# Editing a minibinder against a HEPN domain-containing protein

The target is a HEPN domain-containing protein from Oscillatoriaceae.

Target sequence: MIHAGISELRRAFHAHRNAATKTSGITYYLLLFYAAECGLKSIYLKENNLQKTDLIQDQAMLSQYGHNLNTWVKQVNTYPNKIEEAPHFHIEDGSNLDISKAHQAWRYGVRIKEEDEQKLVKWLENLCNWIKGNI

Starting binder sequence: SLARRFLRGLRYYERQFRKILRWAREGENDADAARYNKKQFYKYVAEVRGELRVSGDSELARARDRLERRIRRAERALRELERELRRRAQ

A model of the two together, with the target as the first chain:
Amino acid sequence: MIHAGISELRRAFHAHRNAATKTSGITYYLLLFYAAECGLKSIYLKENNLQKTDLIQDQAMLSQYGHNLNTWVKQVNTYPNKIEEAPHFHIEDGSNLDISKAHQAWRYGVRIKEEDEQKLVKWLENLCNWIKGNI
Amino acid sequence: SLARRFLRGLRYYERQFRKILRWAREGENDADAARYNKKQFYKYVAEVRGELRVSGDSELARARDRLERRIRRAERALRELERELRRRAQ
């Protein structure tokens, strides 16, 4: 089992974000999503002083939140910034989904309504920009 | 207190610009992050200065010079960051 700590997650944030600048479309969106997830996890570990031997246990607990970036944002100190919740989005069948499903939609080619996708991507960009100053 | 919260927030922005600058110098430059956080900083500055104009809070009024000094410190860190990003874009 591969375990990641503060430094590994910070490195992953930078790597995904740098790679994202060289891509477009769903690849760009997925890289931003993974960057944000790694960055928030790294900030969470740092804020909670989870650099000890129990990092393995905390990594397993972190996976319980899955890919819900709204939950991760709530777990970190964002003062004095105000980070809004990620917008919901609609897919082609009309379903209204939250951020926890965005990466699956992109991964499997499920089309997101264009207006909702643009808002979601802007939200991810802003979040990554905030993470950069806090990681 | 409101004054202490504002001082803490302004120190936060100064540190944030320094951290983004550190990453830029290590090859992880990010003009988008700098632009986003500059915008957030000046929104916060507008809030601080607005409260100084309209609040009857005497502690806040007494802190005005410290608050303005902290704004200037954060602005210097921001200018250094912007200079580094311009240098790397060349």

Every structure here is predicted, and every binding outcome is computed from those structures rather than measured.

## Trial 1

For the Tyr12Phe, Ala33Gly and Tyr36Phe variant, the predicted verdict is strongly detrimental. No reliable pose emerges, so explanations rest on the old contacts. Binder Tyr12 hydrogen-bonds to target Asn81, Trp130 and Asn134, and phenylalanine lacks its hydroxyl. Glycine may also loosen the binder's second helix.

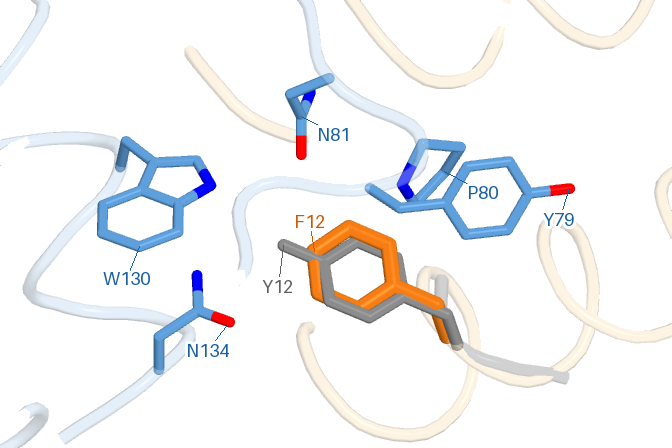
Tyr12Phe overlaid on the earlier pose, with the old side chain gray, the new one orange, and target residues including Asn81, Trp130 and Asn134 blue. In every panel, a dashed line is a polar contact in that particular model; the text counts only contacts that most of the models share.

## Trial 2

The Tyr12Leu, Tyr36Met and Asn37Leu edits severely compromise predicted affinity. The binder's placement becomes uncertain. Two rings are gone, including binder Tyr36, which rests against target Asn126, Asn129 and Trp130; the replacements may cover that surface poorly.

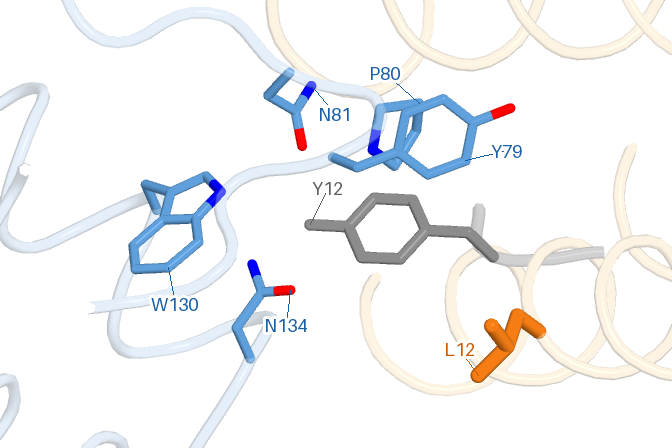
Tyr12Leu beside target Pro80, Asn81 and Asn134.

## Trial 3

The complex bearing Ile20Leu, Ala33Pro and Tyr36Val is likely far looser than with the working design, still the starting sequence. Its geometry is unresolved. Binder Ala33 makes a backbone hydrogen bond to target Asn129, and proline, lacking an amide hydrogen, could disrupt both bond and helix.

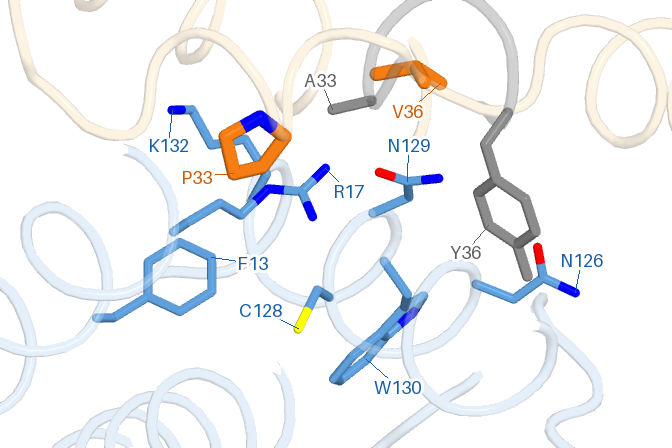
Tyr36Val and Ala33Pro overlaid on the earlier pose near target Asn129, Trp130 and Lys132.

## Trial 4

The expected consequence of Lys19Tyr, Asp32Tyr and Ala33Ser is greatly weakened binding. No dependable pose results. Binder Lys19 lies near the like-charged target Lys46, but also hydrogen-bonds to the backbone of target Ile135. Any relief from repulsion is apparently outweighed by the edits' combined costs.

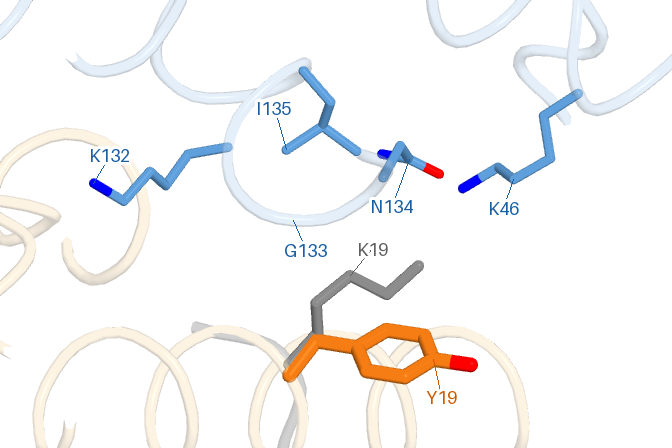
Lys19Tyr overlaid on the earlier pose near target Lys46 and Ile135.

## Trial 5

For the Gly9Val, Lys19Trp and Tyr44Ile variant, binding probably deteriorates sharply. The new contacts cannot be trusted. Isoleucine cannot reproduce binder Tyr44's hydrogen bond to target Tyr79, and valine may crowd the spot where binder Gly9 grazes target Tyr79 and Pro80.

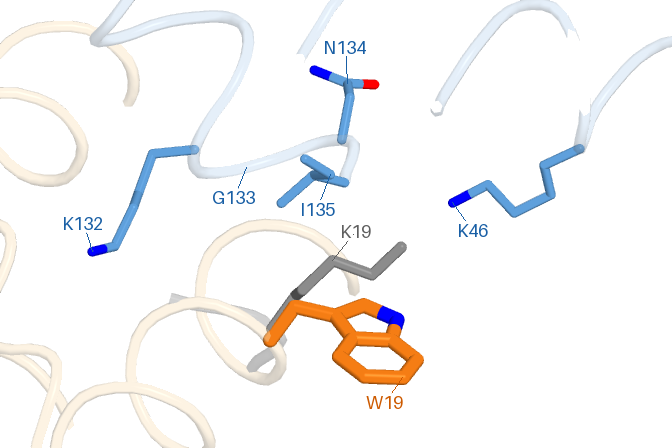
Lys19Trp overlaid on the earlier pose near target Lys46, Asn134 and Ile135.

## Trial 6

The binder is changed by Asn29Ala, Asp30Ser and Asn37Leu. What follows for predicted binding is severe impairment, without a credible pose. Binder Asp30 forms salt bridges with target Arg17 and Lys132, which neutral serine cannot keep. Binder Asn37's hydrogen bond to the target Asn129 backbone is presumably lost too.

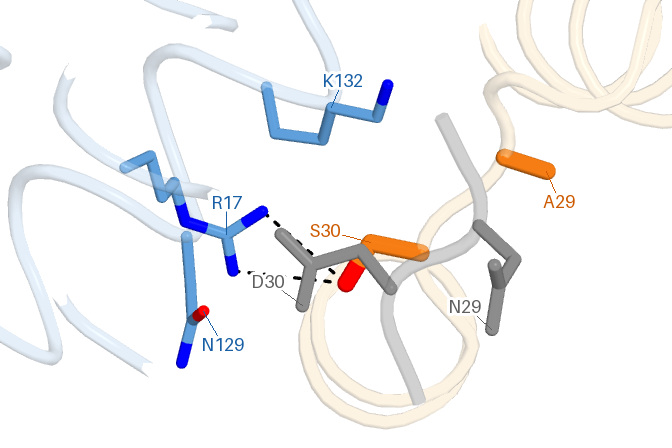
Asp30Ser and Asn29Ala beside target Arg17, Asn129 and Lys132.

## Trial 7

The computed verdict on Phe6Met, Tyr12Leu and Lys19Ile is heavily detrimental. Again the binder has no clear placement. Two of its hydrogen-bonding residues, Tyr12 and Lys19, take on hydrocarbon side chains, probably a poor match for the target's amides and backbone.

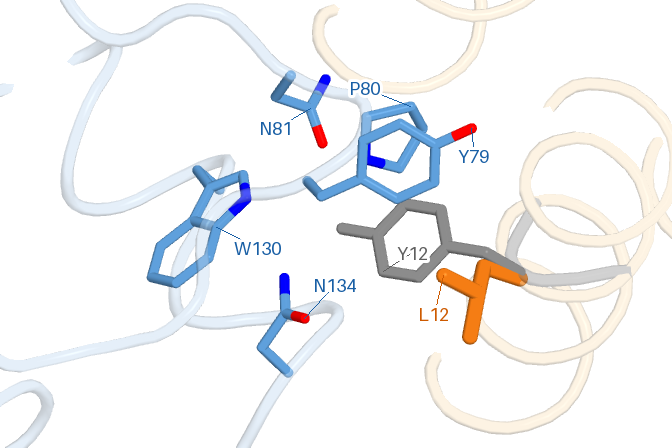
Tyr12Leu overlaid on the earlier pose near target Asn81, Trp130 and Asn134.

## Trial 8

The Gln16Arg, Tyr44Phe and Arg53Asp edits boost predicted affinity, and all three enter the working design. Binder Gln16 rests only on target Gly133; the longer arginine also reaches target Asn134 and hydrogen-bonds to Asn81. Binder Phe44 stays against target Pro80 but gives up the bond to Tyr79, while position 53 has no lasting contact either way.

Binder Tyr12 also trades its bonds to target Asn81 and Asn134 for one to Asn77. Arginine's reach may help, but no edit is isolated.

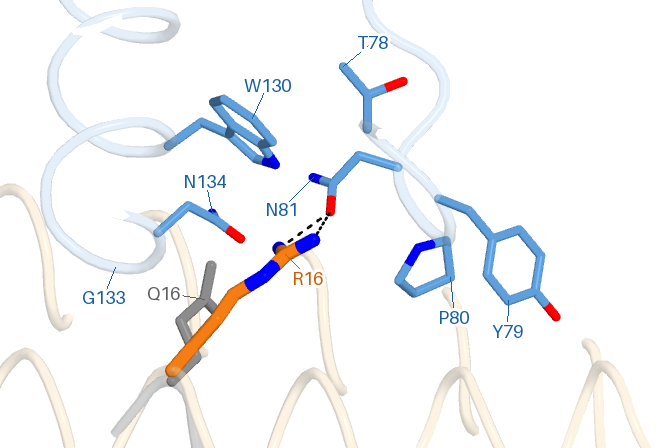
Gln16Arg beside target Asn81, Gly133 and Asn134.

## Trial 9

With Tyr13Phe, Arg16Pro and Asn37Lys, the complex is likely much looser than with the working design. No convincing arrangement is found. Binder Tyr13 and Arg16 both hydrogen-bond to target Asn81, which neither new side chain can do, and proline may distort the first helix.

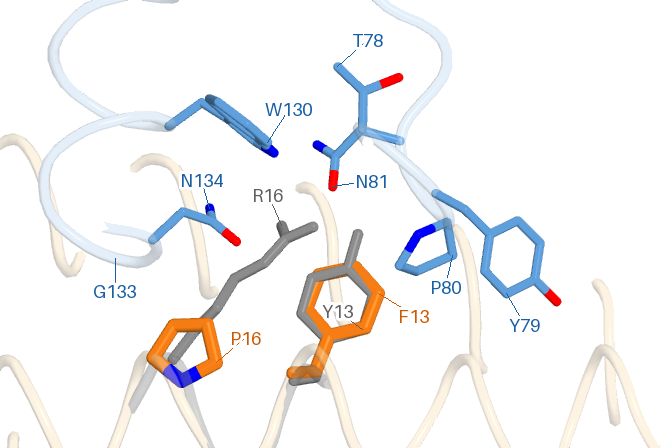
Arg16Pro and Tyr13Phe overlaid on the earlier pose near target Pro80, Asn81 and Gly133.

## Trial 10

The modelled consequence of Phe6His, Arg8Leu and Asp30Glu is much weaker binding. Binder Glu30 retains both salt bridges, His6 still brushes target Tyr79, and Leu8 loses a marginal contact there. Elsewhere, binder Ile20, Trp23 and Glu28 lose packing against target Lys132, Ile135 and His14, respectively. The longer acid may displace the binder's loop, though contacts at the edited positions do not explain so large a loss.

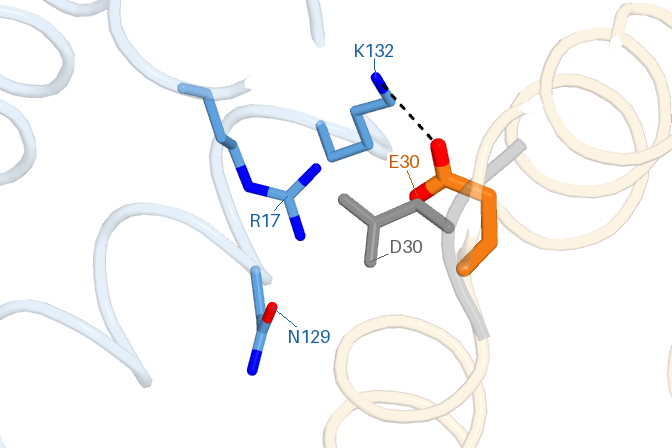
Asp30Glu beside target Arg17 and Lys132.

## Trial 11

For the Asn29Asp, Ala33Val and Asn37Phe variant, binding is predicted to improve, and these edits join the working design. Binder Phe37 exchanges a hydrogen bond to the target Asn129 backbone for packing against target Trp130 and Gly133. Glycine has no side chain, so it plausibly leaves room for a ring.

Binder Val33 keeps the packing against target Asn129 and Lys132 without alanine's backbone bond, and Asp29 makes no persistent contact. Binder Tyr12 regains its bonds to target Asn81 and Asn134. The new ring is an attractive explanation, but the gain belongs to the set.

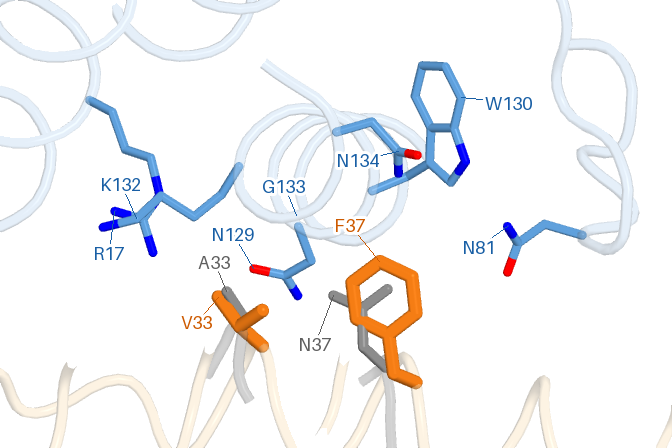
Ala33Val and Asn37Phe beside target Asn129, Trp130, Lys132 and Gly133.

## Trial 12

The binder receives Phe37Asn, Gln40Met and Phe44Tyr. What follows is impairment of predicted binding. Binder Asn37 loses the ring's packing, and Met40 loses glutamine's hydrogen bond to the target Lys82 backbone. Binder Asp32's salt bridge to target Arg17 also disappears. Binder Tyr44 bonds to target Tyr79 again, apparently without making up the difference.

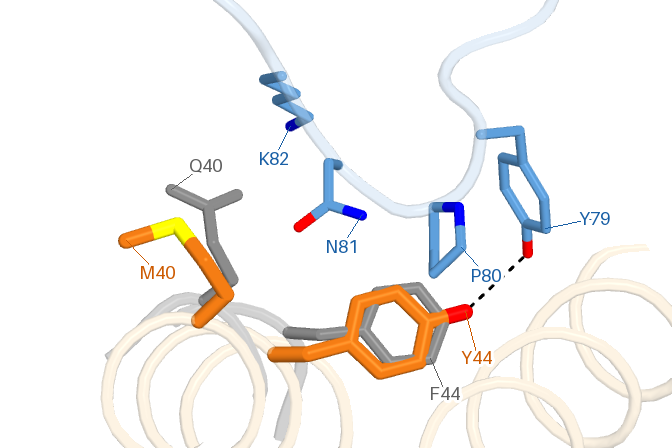
Phe44Tyr and Gln40Met beside target Tyr79, Pro80, Asn81 and Lys82.

## Trial 13

The predicted verdict on Arg5Lys, Arg16Gln and Phe44Tyr is essentially inconsequential, so the working design stays. Binder Lys5 preserves the contacts with target Tyr79, and Gln16 those with target Gly133. Binder Tyr44 adds a hydrogen bond without evident net benefit. Two edits from trial 8 are reversed here, suggesting that neither is essential in this background.

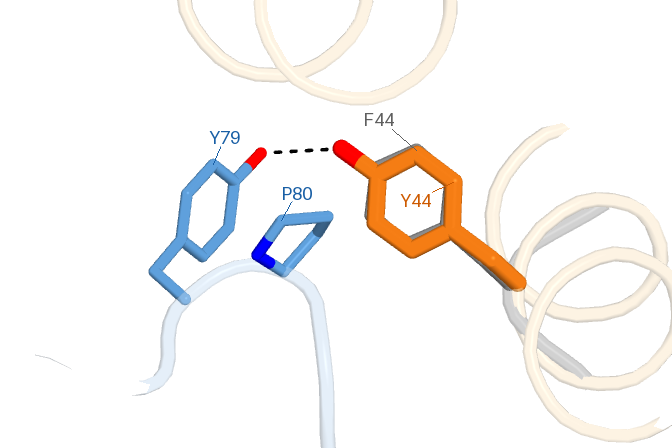
Phe44Tyr beside target Tyr79 and Pro80.

## Trial 14

The Arg16Asn, Asp32Asn and Glu51Lys edits leave predicted affinity about the same and are not carried forward. Binder Asn16 still bonds to the target Gly133 backbone, and position 51 remains without a stable contact. Binder Asn32 loses the salt bridge to target Arg17 and a backbone bond to Asn129. Both seem dispensable, perhaps because binder Asp30 also pairs with that arginine.

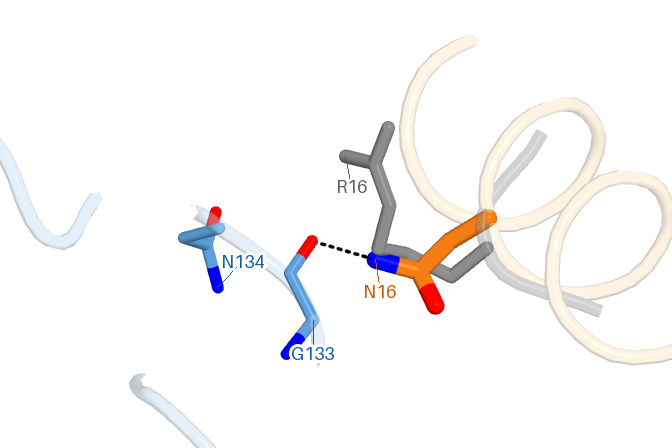
Arg16Asn beside target Gly133 and Asn134.

## Trial 15

The complex bearing Tyr12Ala, Asp32Gln and Phe44Asp is predicted to be far looser than with the working design. Binder Ala12 touches target Pro80 but loses Asn81 and Asn134. Binder Asp44 only skims target Pro80, where phenylalanine covers both it and Tyr79. Binder Gln32 loses its salt bridge, but trial 14 tolerates that, so the missing rings are the likelier cause.

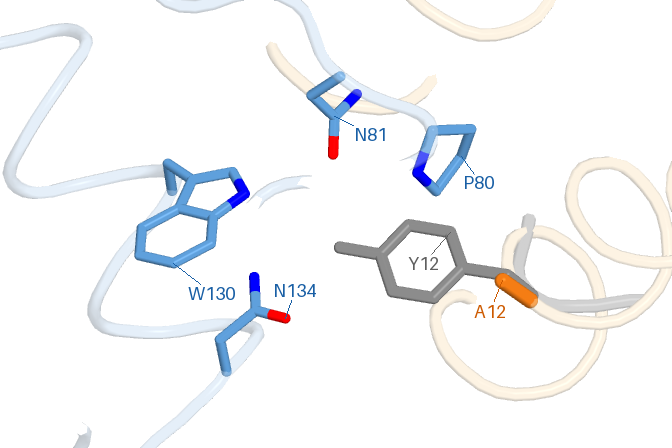
Tyr12Ala beside target Pro80, Asn81 and Asn134.

## Trial 16

The expected consequence of Tyr12Thr, Asp32Asn and Gln40Tyr is weakened binding. Binder Thr12 contacts only target Pro80; its hydroxyl presumably sits too close to the backbone to replace tyrosine's. Binder Tyr40 loses the bond to target Lys82, and Asn32 again loses the salt bridge, so position 12 cannot be blamed alone.

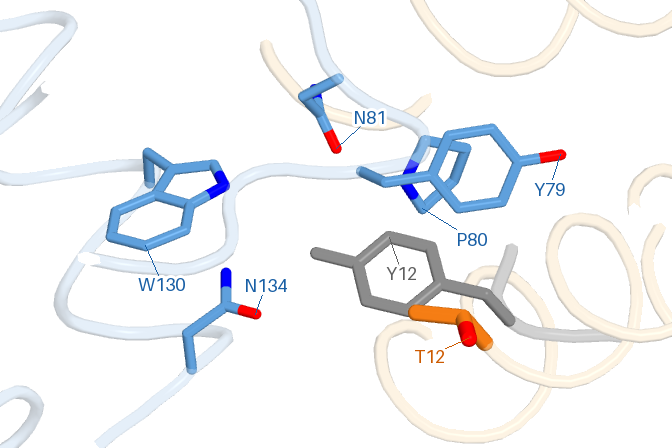
Tyr12Thr beside target Pro80, Asn81 and Asn134.

## Trial 17

For the Phe6Thr, Val33Phe and Phe44Pro variant, modelled binding deteriorates greatly. The pose is uncertain. Phenylalanine may be too bulky where binder Val33 meets target Asn129 and Lys132, while proline removes a contacting ring and may bend the second helix.

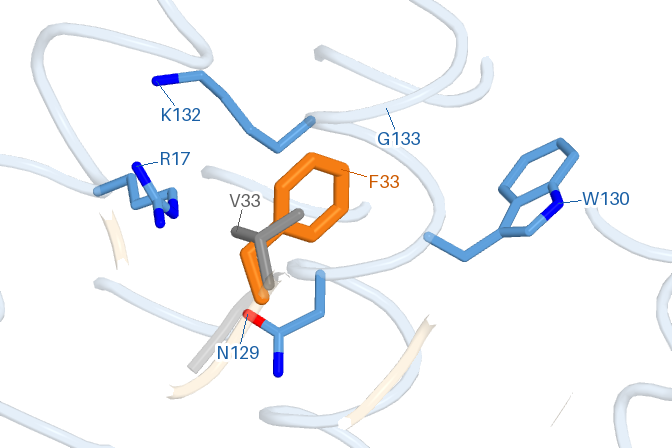
Val33Phe overlaid on the earlier pose near target Asn129 and Lys132.

## What this target wants from a binder

The best design comes from trial 11 and is predicted to bind far better than the start. It carries Gln16Arg, Asn29Asp, Ala33Val, Asn37Phe, Tyr44Phe and Arg53Asp.

Final binder sequence: SLARRFLRGLRYYERRFRKILRWAREGEDDADVARYFKKQFYKFVAEVRGELDVSGDSELARARDRLERRIRRAERALRELERELRRRAQ

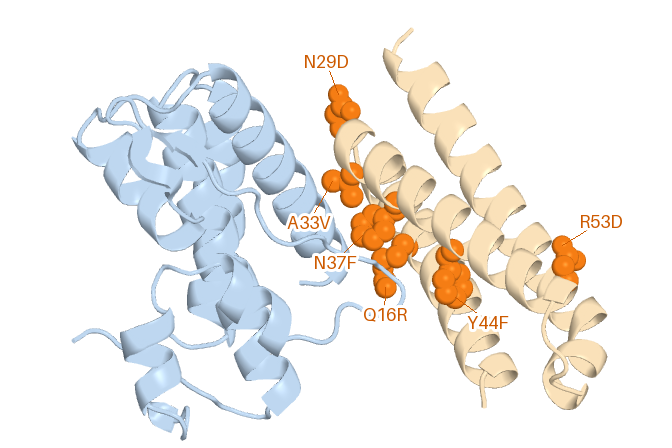
The final complex, with the target pale blue, the binder pale orange, and side chains that differ from the start as orange spheres.

The predictions favor aromatic side chains over two target patches. At the target's Tyr79–Asn81 loop, binder Tyr12 and Tyr13 combine packing with hydrogen bonds, and position 44 accepts phenylalanine or tyrosine. Along the target's last helix, binder Tyr36 and Phe37 cover target Trp130 and its neighbours, beside a compact alanine or valine at binder position 33.

Around these patches, they favor binder Asp30 pairing with target Arg17 and Lys132, and binder Lys19 and Gln40 bonding to the target backbone. Binder position 16 accepts arginine, glutamine or asparagine, and the charge at 32 appears optional.

Because edits always come in groups, individual preferences remain inferences. The predictions argue against helical prolines, small replacements for the interface rings, a bulky residue at binder position 33, and neutralizing or lengthening binder Asp30.